Mutating a minibinder against the Halomonas ATP synthase epsilon chain

The target is the ATP synthase epsilon chain from Halomonas.

Target sequence: MLLMTLKVLLPFEVFINETRVSNIVVETVQGSFGLLPQRLDCVAAVVPGILSFEDNTKNEVFVALDAGVLVKTGRDVVISVRQALRGKDLAHLHEAIEQQFLIRDAQEEAMQAAMAKVEAGFMRRFASMSERSS

Starting binder sequence: GLTAEEAYDLQIRAAQLLVKVFKDFAEEEGQSPFGVVFKDEEDRKEIMELIEDFEKELEELFEENGVKLLSNPKEIFKALKKVVERNN

Folding the sequences together gives this model.
């Protein structure tokens, strides 16, 4: 049976590093995604929600994830998120999503200014590429 | 300046922006959220350069603010490049 490797990364910590997992389900901007070993490579923007998977003993594991990115390369799945919480009590995980993850709004002018600078440079580069293609 | 928390939040949000652009180039065929398809070799090269330029811009911004680009979120950029290299 083909299995996947799952890494869940926080900025300063490897939260999960499992080498024999299956039935990964994650919430994305395009909806709930199920990942299988034989599926093609994919990329997704992760939204706050519940990650679930089966570990190597067939136990179902639940993790509340904050916003982030998922990339599947072959059987290797890497998820990088701002925060994560593992637990067995789904009500607690959903509360963490509602109370801690979703309430994070754009609060600091410095963050907004820094992101706008990155977006502006990126859009200038992207517009230059589009002009060359046409 | 940016705090450490702001810096890694920025790094994650910037990676999400790159994924959005990546999907605009890669998934237009058939609207598949699971597959990655590039139109031709020129588009693959341009996307690779875009990912690299994006990393460089983030590194410069973080250096200006006295922080380092974090290695864990940076693994996503490595994975995106690998997806580009693996798919034609």
């Amino acid at each position: 049976m083909l299995l996947m490797t799952l890494k869940v990364l926080l900025p300063f910590e490897v939260f999960i590093n499992e080498t024999r997992v299956s039935n990964i389900v994650v919430e994305t901007v395009q909806g709930s995604f199920g990942l299988l070993p034989q599926r093609l490579d994919c990329v997704a923007a992760v939204v706050p929600g519940i990650l679930s998977f089966e570990d190597n003993t067939k136990n179902e594991v639940f993790v509340a994830l904050d916003a982030g990115v998922l990339v599947k390369t072959g059987r290797d799945v890497v998820i990088s998120v701002r925060q994560a919480l593992r637990g067995k009590d789904l009500a607690h995980l959903h509360e963490a999503i509602e109370q801690q993850f979703l309430i994070r709004d754009a609060q600091e002018e410095a963050m907004q200014a820094a992101m706008a600078k990155v977006e502006a440079g990126f859009m200038r580069r992207f517009a230059s590429m589009s002009e060359r293609s046409s | 300046g940016l705090t450490a928390e702001e810096a890694y939040d920025l790094q994650i949000r910037a990676a999400q922006l790159l994924v959005k652009v990546f999907k605009d180039f890669a998934e237009e065929e058939g609207q598949s959220p699971f597959g990655v398809v590039f139109k031709d070799e020129e588009d693959r090269k341009e996307i690779m350069e875009l990912i690299e330029d994006f990393e460089k811009e983030l590194e410069e911004l973080f250096e200006e603010n006295g922080v380092k680009l974090l290695s864990n979120p940076k693994e996503i950029f490595k994975a995106l490049k690998k997806v580009v290299e693996r798919n034609n």

All structures and binding outcomes described here are computed predictions, and none has been measured.

Round 1 makes L18->S in the binder's first helix, where the leucine rests against target F122. For this variant, the interface with the target is predicted to be weaker, so the starting design remains the parent sequence. The serine only grazes F122, and a small polar side chain probably leaves too much of that aromatic ring uncovered.

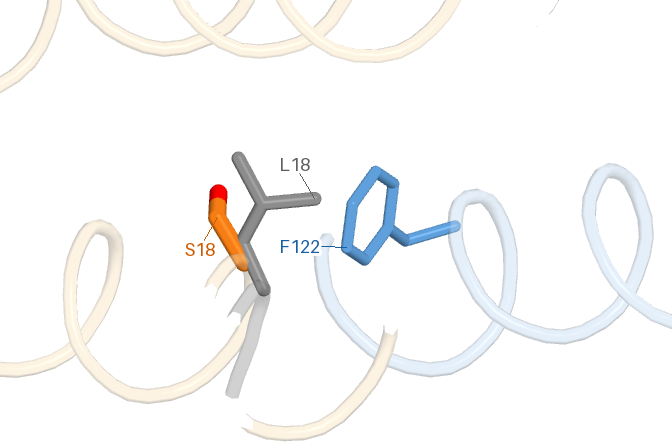
L18->S beside target F122, with the old side chain in gray, the new one in orange and the target residue in blue. Only one of the repeated predictions is pictured each time, with dashes for its possible hydrogen bonds; the text counts only contacts that most of the models share.

Round 2 tries E6->Q/L70->P. Binder E6 lies against the like-charged target E108, and L70, in a loop, contacts target P11 and F12. Modelled binding holds about steady, and the pair is not kept. Q6 meets target M111, while the proline retains both loop contacts. Any relief of charge repulsion may be offset elsewhere, since binder E64 loses its salt bridge to target K117.

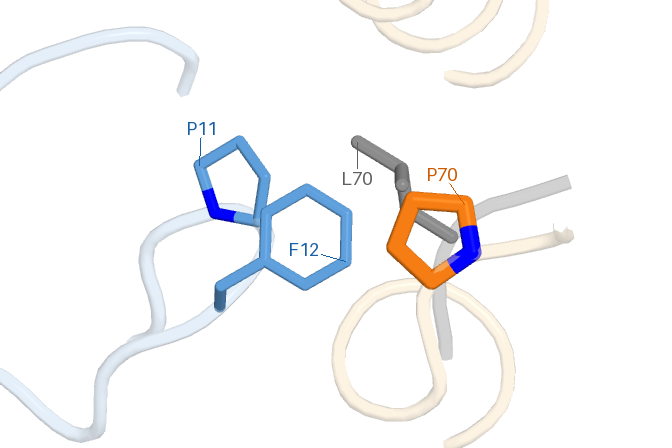
L70->P with target P11 and F12.

Round 3 makes E46->A/K82->R. On the binder's second helix, E46 touches target M129 and pairs with R132; on the third, K82 touches target T73. Against the parent sequence, these mutations are predicted to leave binding much the same, and they are set aside. A46 still reaches M129, and R82 adds a salt bridge to target D76. That gain may balance the loss of the bridges to target R132 and R125.

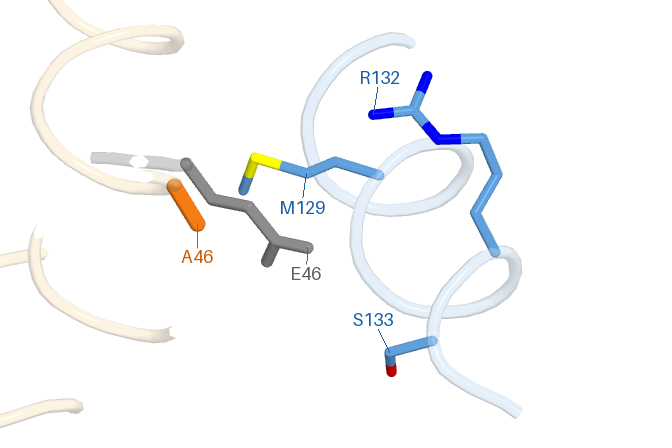
E46->A with target M129, R132 and S133.

Round 4 introduces K23->F/F34->A. Binder K23 hydrogen-bonds to target Q30 and the backbone of V43, while binder F34 leans on target F33. In this variant, the computed interaction is roughly preserved, and the parent sequence stays. F23 lies against Q30 without the hydrogen bonds, and A34 only brushes target D41 and C42. New contacts, including binder V36 with target C42, may compensate.

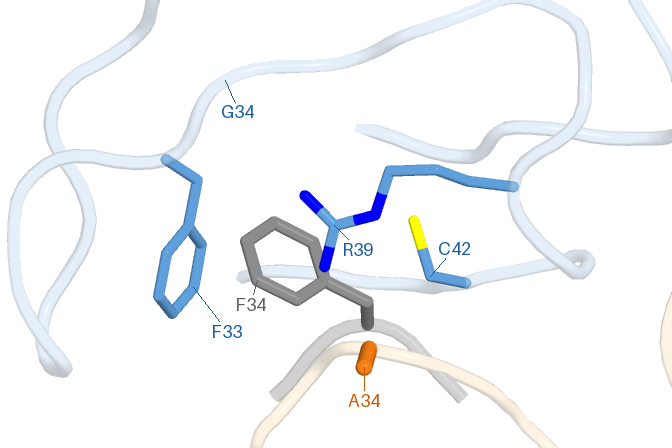
F34->A with target F33, G34, R39 and C42.

Round 5 makes L50->W/D53->Q in the second helix. Binder L50 sits among target F122, R125 and M129, and binder D53 forms a salt bridge with R125. For this variant, the interface is predicted to bind about as well as before, and neither mutation is kept. The tryptophan extends to target F126, while Q53 hardly reaches R125. Extra hydrophobic contact may be making up for the lost charge pair.

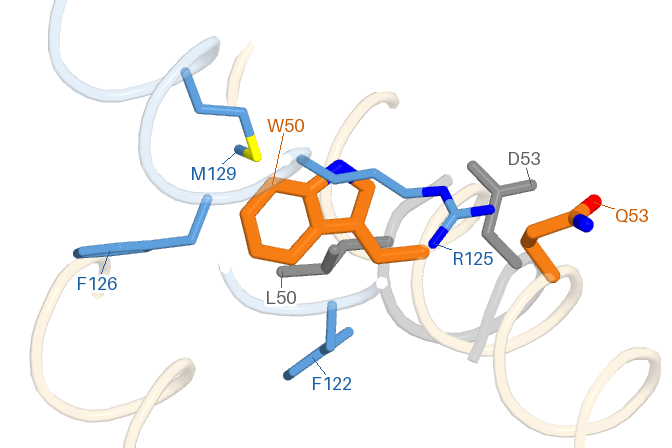
L50->W/D53->Q with target F122, R125, F126 and M129.

Round 6 tries N72->A in the third helix, where the asparagine contacts target L9 and P11 and hydrogen-bonds to the target backbone at L10 and E13. Binding stays about level, according to the model, and the parent sequence is retained. The alanine makes only glancing contact with this stretch and cannot form side-chain hydrogen bonds. Those bonds may bring little net gain, as often happens when water can satisfy the same groups.

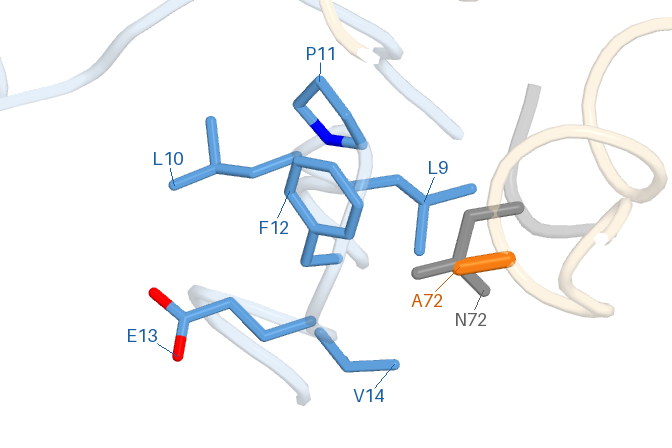
N72->A with the target stretch from L9 to V14.

Round 7 makes I12->V in the first helix, where the isoleucine touches target S80 and V81. Compared with the parent sequence, the mutant is predicted to be an essentially unchanged binder and is not adopted. The valine contacts target G68 instead. Both residues are branched and hydrophobic, which probably explains why the site tolerates one carbon fewer.

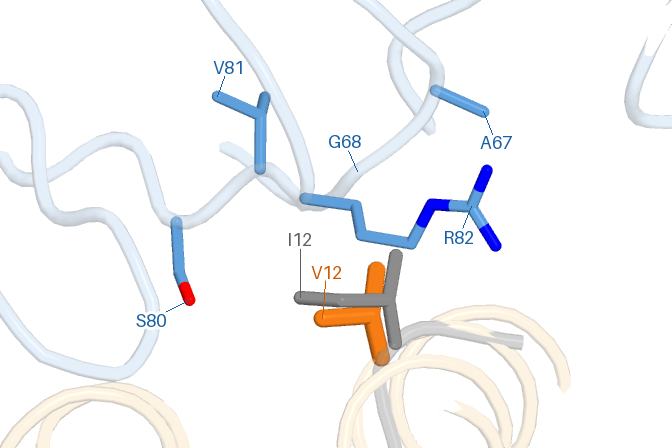
I12->V with target G68, S80 and V81.

Round 8 introduces Q16->I/K23->I. Binder Q16 lies against target A45, G68 and V69 and hydrogen-bonds to the backbone of V46 and G68; binder K23 bonds to target Q30 and V43. The modelled interaction is largely preserved in this variant, and the parent sequence stands. I16 rests on target A67, G68 and V69, and I23 on target A44. These small nonpolar residues seem to accept hydrophobic contact in place of hydrogen bonds, though a new salt bridge from binder R13 to target E108 may also contribute.

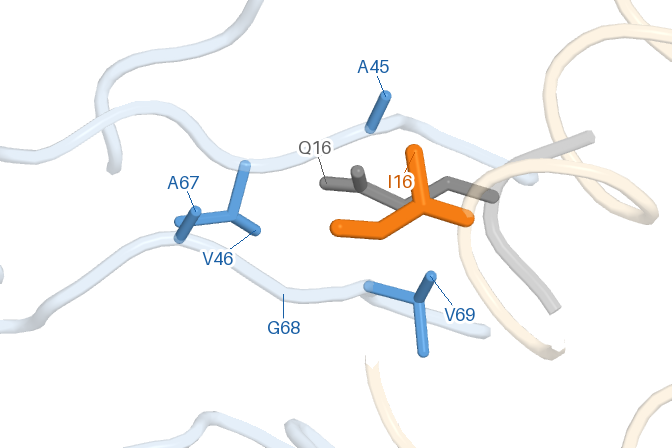
Q16->I with target A45, V46, A67, G68 and V69.

Round 9 makes R13->E/P73->Y. Binder R13 only skims target R82, M111 and M115, while binder P73 sits against target P11. For this variant, the predicted interface is about as strong as before, and the pair is left behind. E13 settles against M115, and Y73 gives up P11 for faint contact with target S80 and V81. Neither original side chain appears essential in this parent sequence.

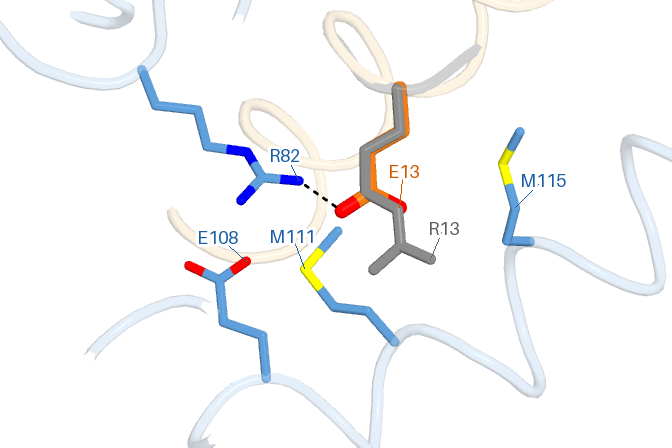
R13->E with target R82, E108, M111 and M115.

Round 10 tries V21->Y in the first helix, where the valine touches target F122 and F126. Computed binding holds roughly steady, so the valine stays. The tyrosine keeps F122 and exchanges F126 for target M123. There appears to be room for a ring here, but trading one hydrophobic neighbour for another brings no evident benefit.

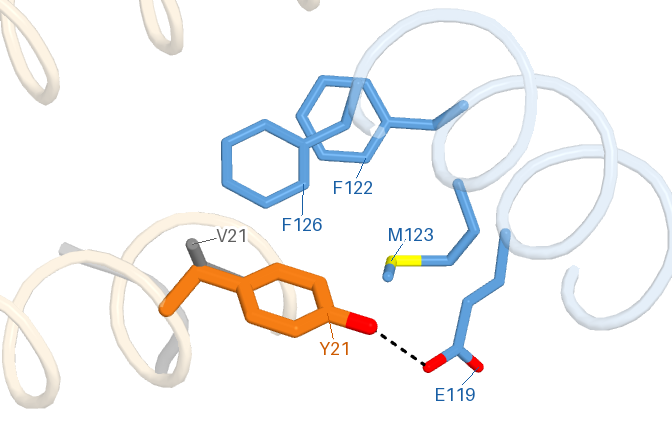
V21->Y with target E119, F122, M123 and F126.

Round 11 combines E6->Q/K23->I, replacing the binder glutamate beside target E108 and the lysine that bonds to target Q30 and V43. Against the parent sequence, the pair is expected to make little difference to binding, and it is not carried forward. Q6 touches target E108 and M111, while I23 and binder P33 touch Q30. Together with the earlier rounds, this suggests that neither the repulsion at position 6 nor the hydrogen bonds at position 23 are decisive.

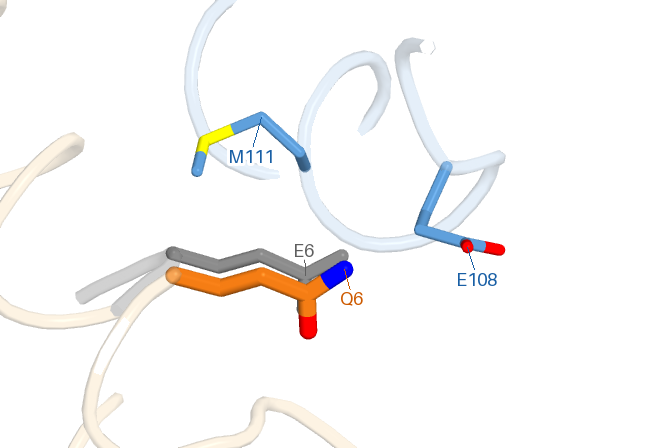
E6->Q with target E108 and M111.

Round 12 introduces L2->K near the binder's N terminus, where the leucine lightly brushes target A110, M111 and A114. In this variant, the predicted interaction is strengthened, and it becomes the parent sequence. K2 has no stable contact with the target, so its own contacts do not explain the gain. Elsewhere, binder R13 forms a salt bridge with target E119 and binder Y8 reaches target V81, while binder Q16 loses its bond to target V46. The benefit may come indirectly, from a shift in how the first helix sits.

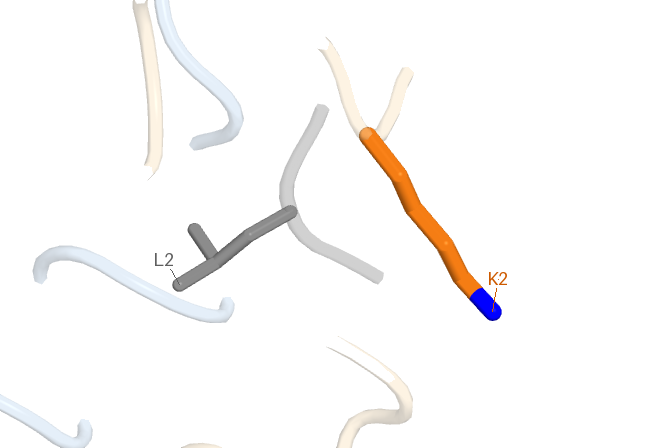
L2->K with the old binder laid onto the new pose and no target residue close enough to draw.

Round 13 makes D9->T/A15->I in the first helix. In the new parent sequence, binder D9 forms a salt bridge with target R82 and a hydrogen bond with Q107, and binder A15 scarcely reaches target V69. For this variant, the interface is predicted to bind far worse, and both mutations are discarded. T9 hydrogen-bonds to R82 and touches target E108, I15 presses against V69, and the bridge from binder R13 to target E119 disappears. Lost charge pairing, crowding at position 15 or both could be responsible.

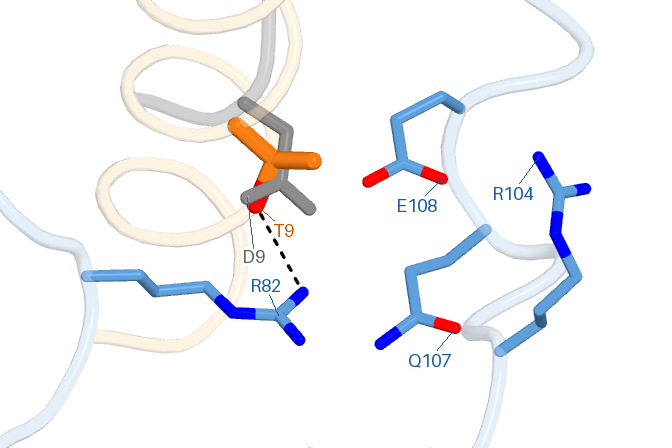
D9->T with target R82, R104, Q107 and E108.

Round 14 tries N72->S/N88->Q. Binder N72 contacts target L9 and bonds to the backbone of L10 and E13, while the binder's C-terminal N88 only grazes target L40 and D41. Binding rises, according to the model, and both mutations join K2 in the parent sequence. S72 keeps the L9 contact and the L10 bond. Q88 lies against L40 and D41 and hydrogen-bonds to both the side chain and the backbone of D41. Glutamine's longer reach is a plausible explanation, but neither mutation is tested alone.

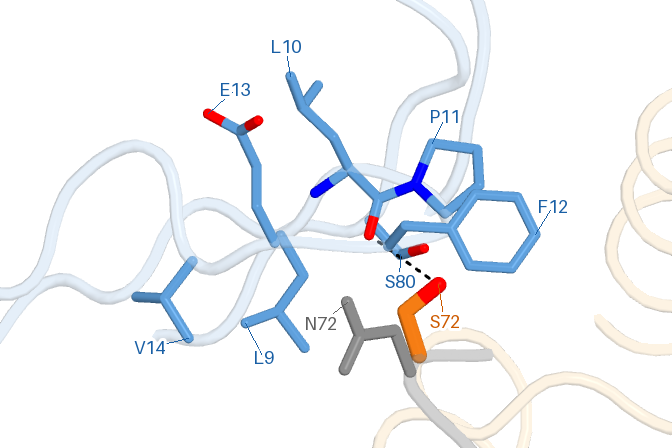
N72->S with target L9, L10, P11 and E13.

Round 15 makes A15->L/V36->I. Binder A15 is in marginal contact with target V69, and V36, in a binder loop, shares a backbone-to-backbone hydrogen bond with target D41. Against the parent sequence, the pair is predicted to give a poorer binder and is dropped. L15 now meets V69, and I36 touches D41 without the backbone bond. Binder Y8 loses its bond to the backbone of target R82, and binder R13 again parts from target E119. As in round 13, bulk at position 15 may displace the first helix, although the loop mutation could also be at fault.

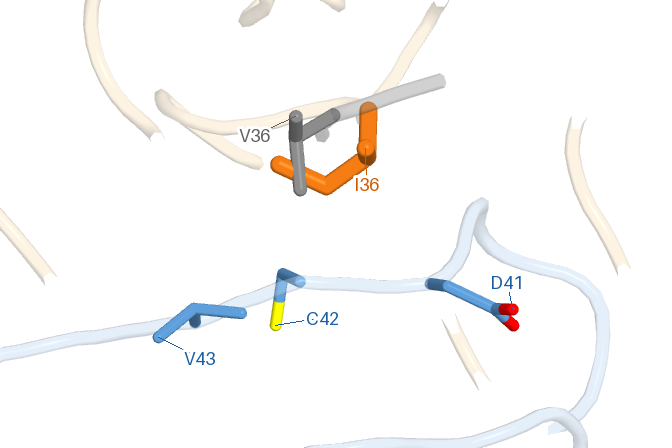
V36->I with target D41, C42 and V43.

Round 16 introduces L61->V in the second helix, where the leucine nestles among target M111, A114 and M115. In this variant, the computed interaction is greatly weakened, and the leucine is retained. The valine reaches only A114, and the same links from binder Y8 and R13 are lost as in round 15. Valine is probably too short to cover the two methionines, and its lower helix propensity may add to the cost.

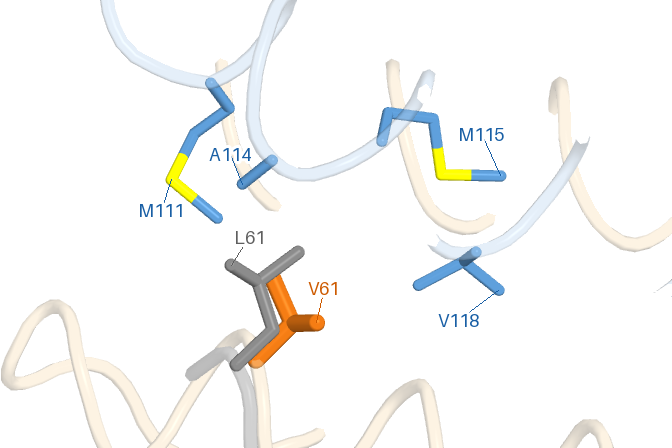
L61->V with target M111, A114, M115 and V118.

The best design overall comes from round 14 and carries L2->K/N72->S/N88->Q. It is predicted to bind far better than the starting design, with a confidently modelled interface.

Final binder sequence: GKTAEEAYDLQIRAAQLLVKVFKDFAEEEGQSPFGVVFKDEEDRKEIMELIEDFEKELEELFEENGVKLLSSPKEIFKALKKVVERNQ

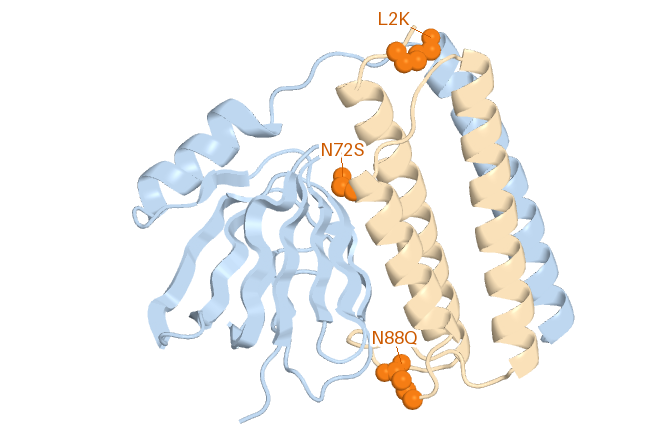
The whole final complex, with the target in pale blue, the binder in pale orange and the side chains that differ from the start as orange spheres.

The predictions favor a binder that covers the target's hydrophobic helical face from M111 to M129. The clearest evidence is for leucine at binder position 61, against target M111, A114 and M115, and at position 18, against target F122. Binder L10, L17, V21, L50 and F54 extend that surface. Binder V19, I76 and L80 cover a second nonpolar patch around target V43, V69 and V71, though no round tests them.

Around these patches, the favored design pairs binder D9 with target R82, binder R13 with target E119, and binder Y8 with the target backbone at V81 and R82. It holds target D41 through the backbone of binder V36 and the side chains of R86 and Q88. The predictions prefer S72 and Q88 as a pair, and lysine over leucine at position 2. Binder positions 6, 12, 16, 21 and 23 accept the substitutions tried without a clear gain.

The predictions argue against a small polar residue at binder position 18 and a shorter side chain at 61. More tentatively, because these mutations come in pairs, they favor keeping position 9 acidic, position 15 small and the backbone hydrogen bond at position 36 intact.